Side-chain swaps in a nanobody against an archaeal uL30-like protein

The starting design was a 117-residue nanobody set against an archaeal protein with the ferredoxin-like fold of ribosomal protein uL30. Its CDR3 loop ran along a target strand, while CDR1 and CDR2 met nearby helices.

Target: MILIIRISGMVDVPEKIENALFRLRLRRKYSAVLIEDSPFNEKLLKKIRNYISYGRVSEKMIEKLVTARGEGINSKKIDVKKVLESLGKKKAEELGIKPFFRLHPPRGGIESKKHVGVGKGVLGHNKKIDELLGRML

Starting nanobody: QLQLVESGGGLVQAGGSMRLSCAASGFSSDPDMGWHRQAPGKQRELVAKIVLTLIDLDDSVKGRFTISRDNTKNTVYLQMNSLKVEDTAVYYCAALDVGGVVINDYWGQGTQVTVSS

In silico complex, binder last:
Amino acid sequence: MILIIRISGMVDVPEKIENALFRLRLRRKYSAVLIEDSPFNEKLLKKIRNYISYGRVSEKMIEKLVTARGEGINSKKIDVKKVLESLGKKKAEELGIKPFFRLHPPRGGIESKKHVGVGKGVLGHNKKIDELLGRML
Amino acid sequence: QLQLVESGGGLVQAGGSMRLSCAASGFSSDPDMGWHRQAPGKQRELVAKIVLTLIDLDDSVKGRFTISRDNTKNTVYLQMNSLKVEDTAVYYCAALDVGGVVINDYWGQGTQVTVSS
């Protein structure tokens, strides 16, 4: 399972890219979504790689994500256990949870325009996505 | 339940035209939809995709294929003109479901398009 974190703000994002991010529910800086690993999604991730950080997220970190940042529809409380049991099986509306997460800005800072491997860059495929997520809960 | 229903495939002579349809049902919002194809012995490749009003066509079909969408029916169409033998493939409709806590892609069963010379 892949976590996608929007790193880019709204400024100077090509319309085609912004529409893709919008459709994925990545509508604000530091919003995040979970996506299945598939050939369809691989091409999508490559097209938006300069605006996101993405990588395989552990089950432990998915549990922390839903617990800390899961938001109920209309600000209602969520059943975290039910959500975790039904991941990939039920619609978010049916579970009463929003289909995206809003994360805290990364503690310790990042260089939002640099890729992984360049200073504090996090853009693109990030094998340490669990560490980045932990700094944003 | 989520479903993709393809129609319109078959046999056509080179230079001819064909229109494929894909109807999506059970999606909570307008899904991103597109067409992929798989020729015998080859990997599945993107043909055309539509995101809202934005169209992404593979270079090999530009000027010959047109993708369009009826948002009231969640149906996407692939108009294929000036067909070539190399367009022979199984054509798959795909849709991205963004209504779940986990974003998933869904695929139709495929429809055979055969272009004879």

Residues are numbered sequentially along each chain, not by an antibody scheme. In CDR3, Ile103 paired its backbone with the target's Leu34 and Glu36, and Val102 nestled among mostly hydrophobic residues. The binder's His36, Ala94, Leu96 and Asp105 gathered around target Phe40, while its Asp32 and Asp56 formed salt bridges with target Arg23 and Lys47, respectively. All structures and outcomes here were computed from predicted interfaces, not measured.

The first step was S29T, and its predicted association with the target was on par with the start. Neither serine nor threonine at this CDR1 position kept a steady hold on the target, so the extra methyl group apparently had little to act on. The starting design remained the current lead.

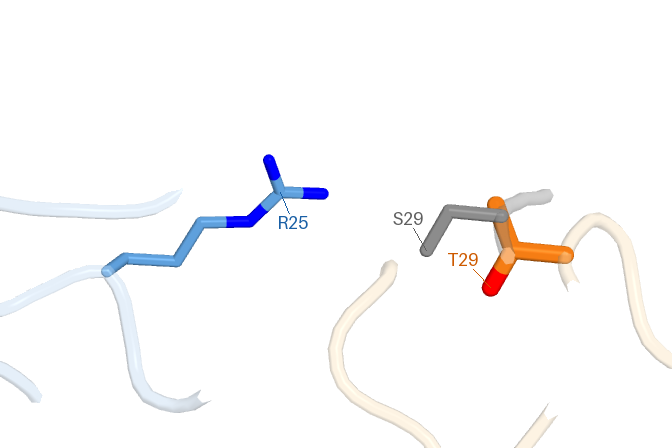
S29T near target Arg25, with the old side chain in gray, the new one in orange and the target in blue. In every panel, a dashed line is a polar contact in that particular model; only those that persist from model to model count as bonds in the text.

The I103K variant showed poorer predicted binding and was dropped. Besides its backbone pairing, the binder's Ile103 had rested against target Val33 and Ile35. The variant could not be placed reliably, so its contacts are unknown, but a charged, flexible lysine is plausibly a poor match for that hydrophobic strand.

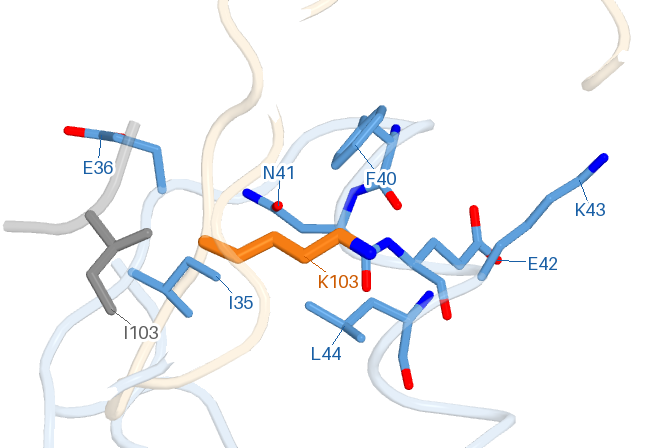
I103K laid onto the earlier design's pose, beside target Ile35, Glu36 and Phe40 through Leu44.

Predicted binding strength for D105T was far higher than for the current lead. Like the aspartate, this CDR3 threonine hydrogen-bonded to target Ser38 and touched Phe40, and it added a backbone hydrogen bond to Glu36. Removing a negative charge near that glutamate may have let the loop settle. This variant became the lead.

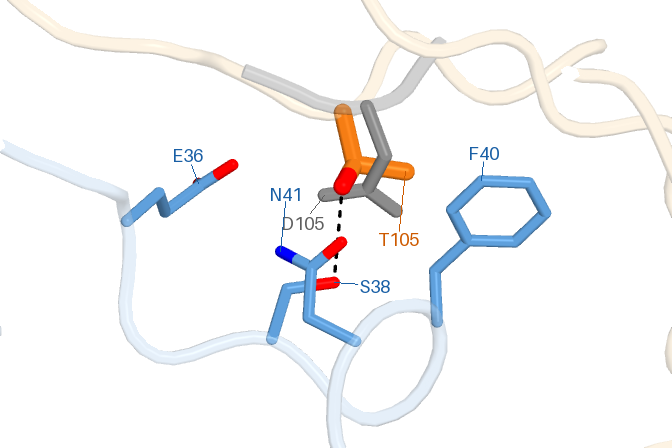
D105T with target Glu36, Ser38, Phe40 and Asn41.

When M33A was modeled, the complex was destabilized, so the methionine stayed. Both residues at this CDR1 position only grazed target Phe40, leaving no direct explanation. Contacts shifted elsewhere, with the binder's Val51 moving from target Arg23 to Leu44, which suggests that Met33 helped shape the nanobody's own loops.

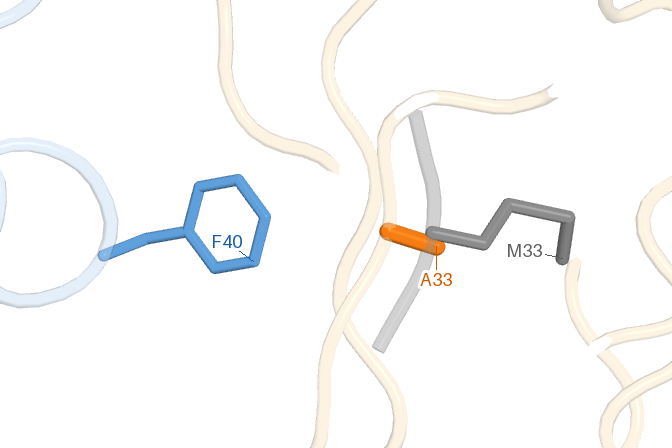
M33A with target Phe40.

For G26E/K49V/V98Q, computed affinity declined from the current lead. The binder's Lys49 had hydrogen-bonded to the backbone of target Phe40, whereas valine could only lean against that residue. Gln98 lacked the backbone hydrogen bond Val98 had made to target Arg25, and Glu26 found no steady partner. Either lost bond could have mattered, and none of the swaps was kept.

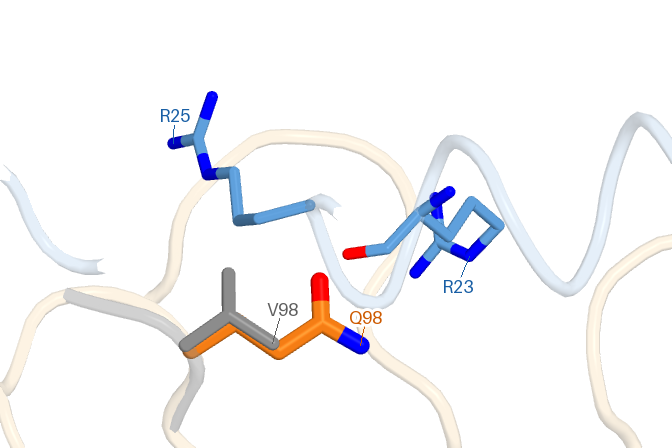
V98Q with target Arg23 and Arg25.

For the binder carrying D56I, predicted association was favored over the current lead. In that lead, Asp56 of CDR2 merely brushed target Lys43, but isoleucine lay against Lys43, Leu44 and Lys47. Lysines have long hydrocarbon stems beneath their charged tips, and together with the leucine these probably offered a good hydrophobic surface. The swap was carried forward alongside D105T.

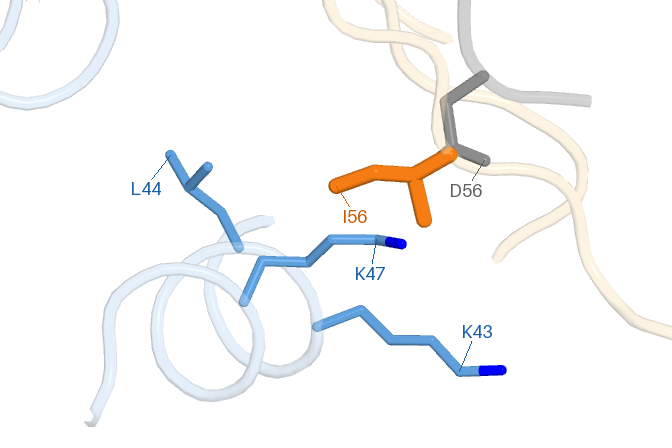
D56I with target Lys43, Leu44 and Lys47.

The L52V/A94F/G99T variant showed far poorer predicted binding and was set aside. Val52 still reached target Asn19 and Arg23, and Thr99 kept the backbone bond to target Ala92 while also touching Lys91. Phe94, however, lost alanine's contact with target Phe40, and the binder's Lys49 and Leu96 stopped packing there too. The bulky ring may have disturbed that cluster, though it was never tested alone.

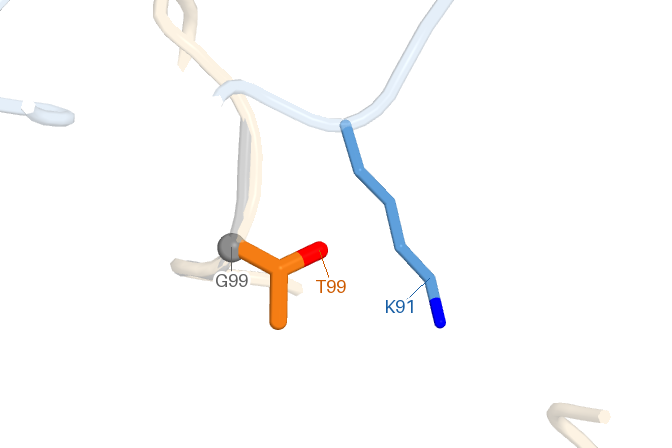
G99T with target Lys91.

Modeled binding strength for D32P/V102L/N104K seemed level with the current lead, which stayed in place. Pro32 still touched target Arg23 but gave up the salt bridge, and Leu102 met the same residues as valine had. Lys104 replaced a hydrogen bond to the backbone of target Gly88 with simple packing. Either those polar contacts were worth little or other changes offset their loss.

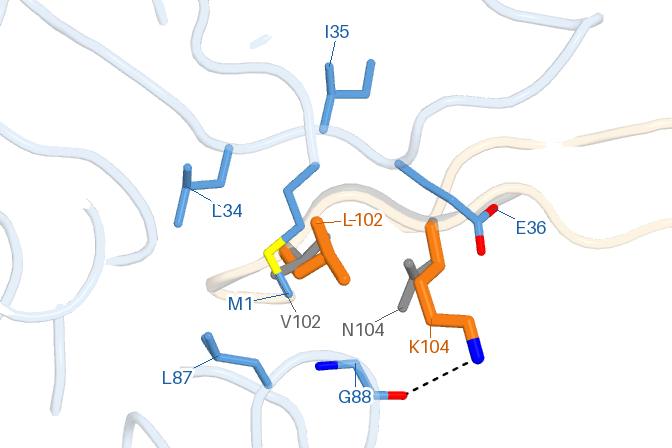
V102L and N104K with target Met1, Leu34, Ile35, Glu36, Leu87 and Gly88.

When I56D/G99L/V102L was modeled, the complex was strongly destabilized, and the lead was retained. Restoring the binder's Asp56 removed its contact with target Leu44, consistent with the earlier preference for isoleucine. Leu99 kept its backbone bond to target Ala92, but neighboring Val98 lost its bond to Arg25, so replacing the glycine may have added to the cost. Leu102 kept valine's partners.

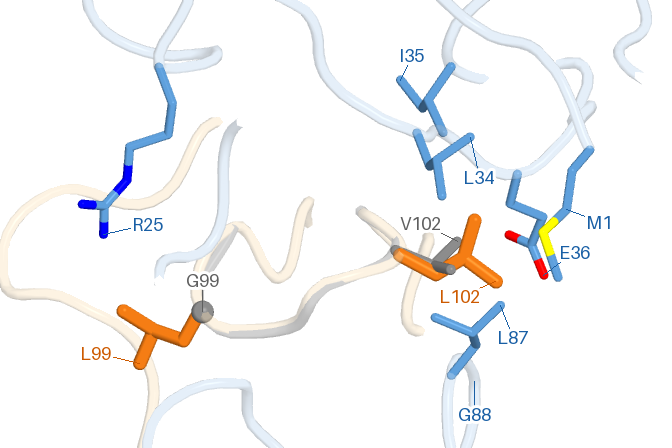
V102L and G99L with target Met1, Arg25, Leu34, Ile35, Glu36, Leu87 and Gly88.

With V102L alone, computed affinity did not depart from that of the current lead. Both side chains sat against target Met1, Leu34, Ile35, Leu87 and Gly88, suggesting that this patch had room for an extra carbon without rewarding it. The lead kept its valine at this step.

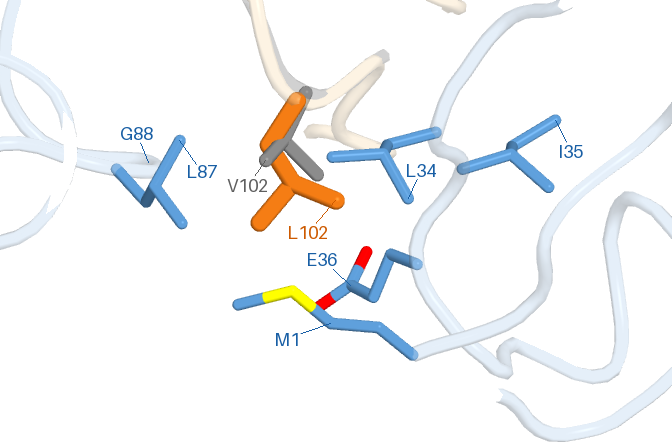
V102L with target Met1, Leu34, Ile35, Glu36, Leu87 and Gly88.

For the binder carrying D32P/V102L/N104R, predicted association was on par with the current lead. Arg104 preserved the hydrogen bond to target Gly88 and added a salt bridge to Glu36, while Pro32 again gave up the one to Arg23 and Leu102 sat as before. An attractive new ion pair thus came with no net gain, and the lead did not change.

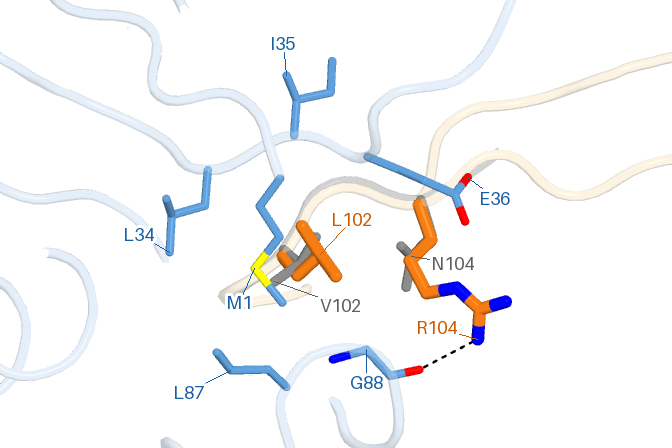
V102L and N104R with target Met1, Leu34, Ile35, Glu36, Leu87 and Gly88.

The G34Y/T53W/G99V variant showed much poorer predicted binding and was discarded. In the lead, Gly34 and Thr53 had only skimmed target Phe40 and Lys16, respectively, and Gly99 had paired its backbone with Ala92. No dependable placement emerged for the variant. Every swap added bulk and two removed flexible glycines, so crowding or loop strain is plausible, but no single swap can be blamed.

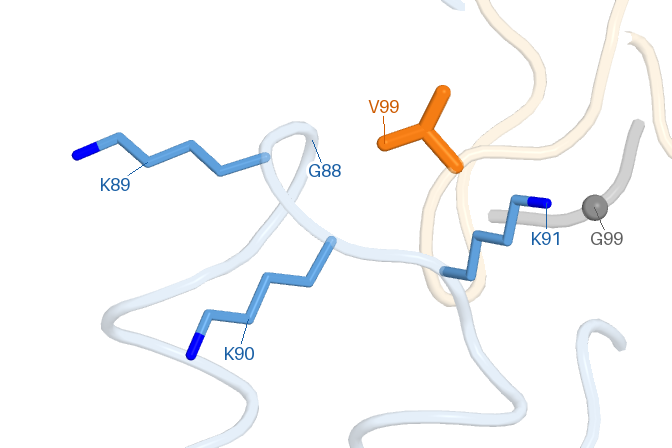
G99V laid onto the earlier design's pose, beside target Gly88, Lys89, Lys90 and Lys91.

Predicted binding strength for M33Y was lower than for the current lead. The tyrosine made no lasting contact with the target, and the binder's Lys49 and Ala94 both lost hold of target Phe40. With a smaller and a larger replacement each disfavored, Met33 seemed to support the binding surface indirectly, and it was kept.

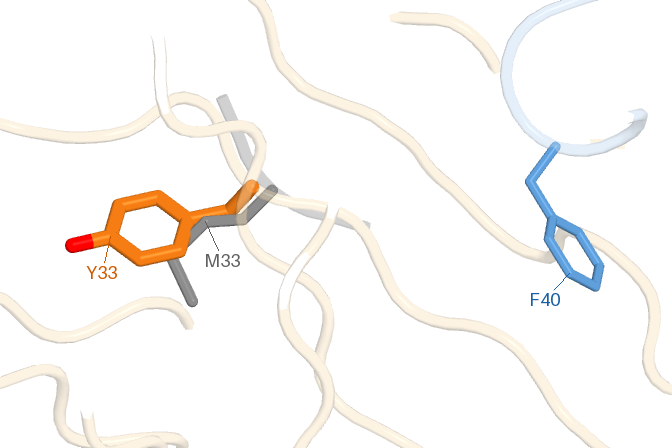
M33Y with target Phe40.

When D32P/L52G/V102L was modeled, the complex was stabilized, and this variant became the lead. Pro32 left target Arg23, and Gly52 only just reached Asn19 and Arg23, where leucine had packed. The binder's Asp30 now lay against Arg23, while its Arg69 no longer sat close to that like charge. Leu102 kept the usual partners.

The gain may reflect a more comfortable arrangement around target Arg23, although the Arg69 contact had also vanished in two steps that brought no benefit. Those steps included D32P/V102L, which makes L52G a candidate, but they also changed Asn104, so the glycine's contribution was not isolated.

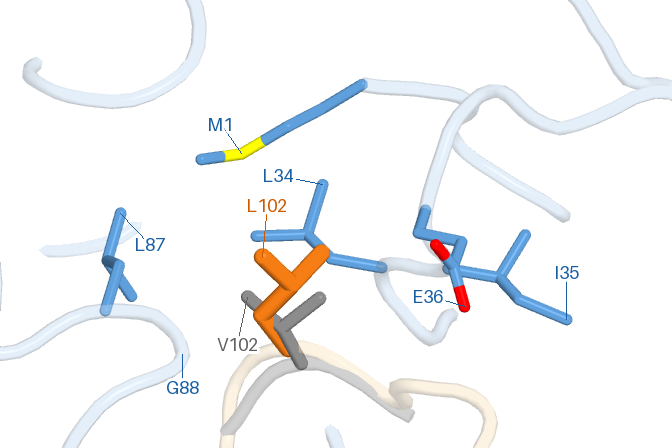
V102L among target Met1, Leu34, Ile35, Glu36, Leu87 and Gly88.

For V51I/T53D/L102F, computed affinity fell far below the current lead, and the swaps were not kept. Ile51 added contact with target Arg23, and Asp53 touched Lys16 and hydrogen-bonded to Asn19. Phe102 gained target Glu36 but lost Leu87, while the binder's Val101 parted from target Phe101. The new ring may have been too large for its patch, though the CDR2 swaps could also have contributed.

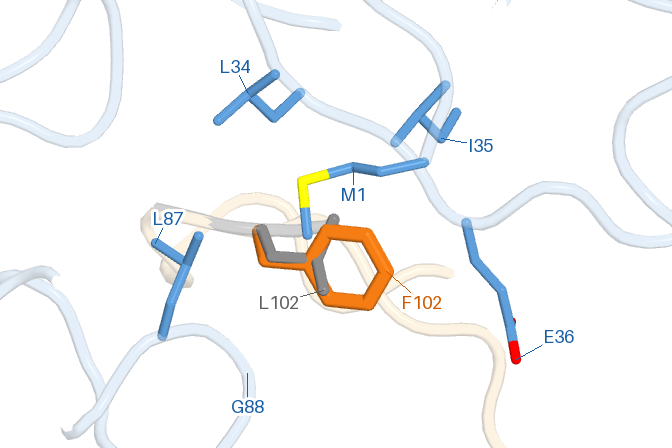
L102F with target Met1, Leu34, Ile35, Glu36, Leu87 and Gly88.

The best design of the series carried D32P/L52G/D56I/V102L/D105T. It was predicted to bind far better than the start, with a confidently modeled interface.

Final nanobody: QLQLVESGGGLVQAGGSMRLSCAASGFSSDPPMGWHRQAPGKQRELVAKIVGTLIILDDSVKGRFTISRDNTKNTVYLQMNSLKVEDTAVYYCAALDVGGVLINTYWGQGTQVTVSS

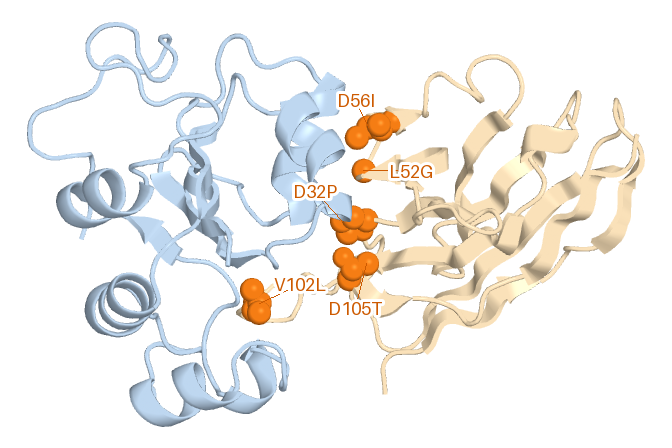
The whole final complex, with the target in pale blue, the binder in pale orange and the side chains that differ from the start as orange spheres.

Against this target, the predictions favor a CDR3 that pairs its backbone with target Leu34 and Glu36 and covers the nearby hydrophobic surface with aliphatic side chains: Val101, valine or leucine at 102, and Ile103. Binder position 105 does much better with neutral threonine than with aspartate beside target Glu36. In CDR2, position 56 prefers isoleucine against target Leu44 and its flanking lysines, even though their charge might seem to invite an acid.

The predictions also favor preserving the binder's surroundings of target Phe40, including His36, Trp107, the hydrogen bond from Lys49 and, probably indirectly, Met33. Near target Arg23, the binder's Pro32 and Gly52 did well in combination, and a salt bridge from position 32 was dispensable. They argue against lysine at 103 and alanine or tyrosine at 33. Less certainly, since these swaps came only in groups, they also argue against aromatic rings at binder positions 34, 53, 94 and 102, and against replacing Gly99.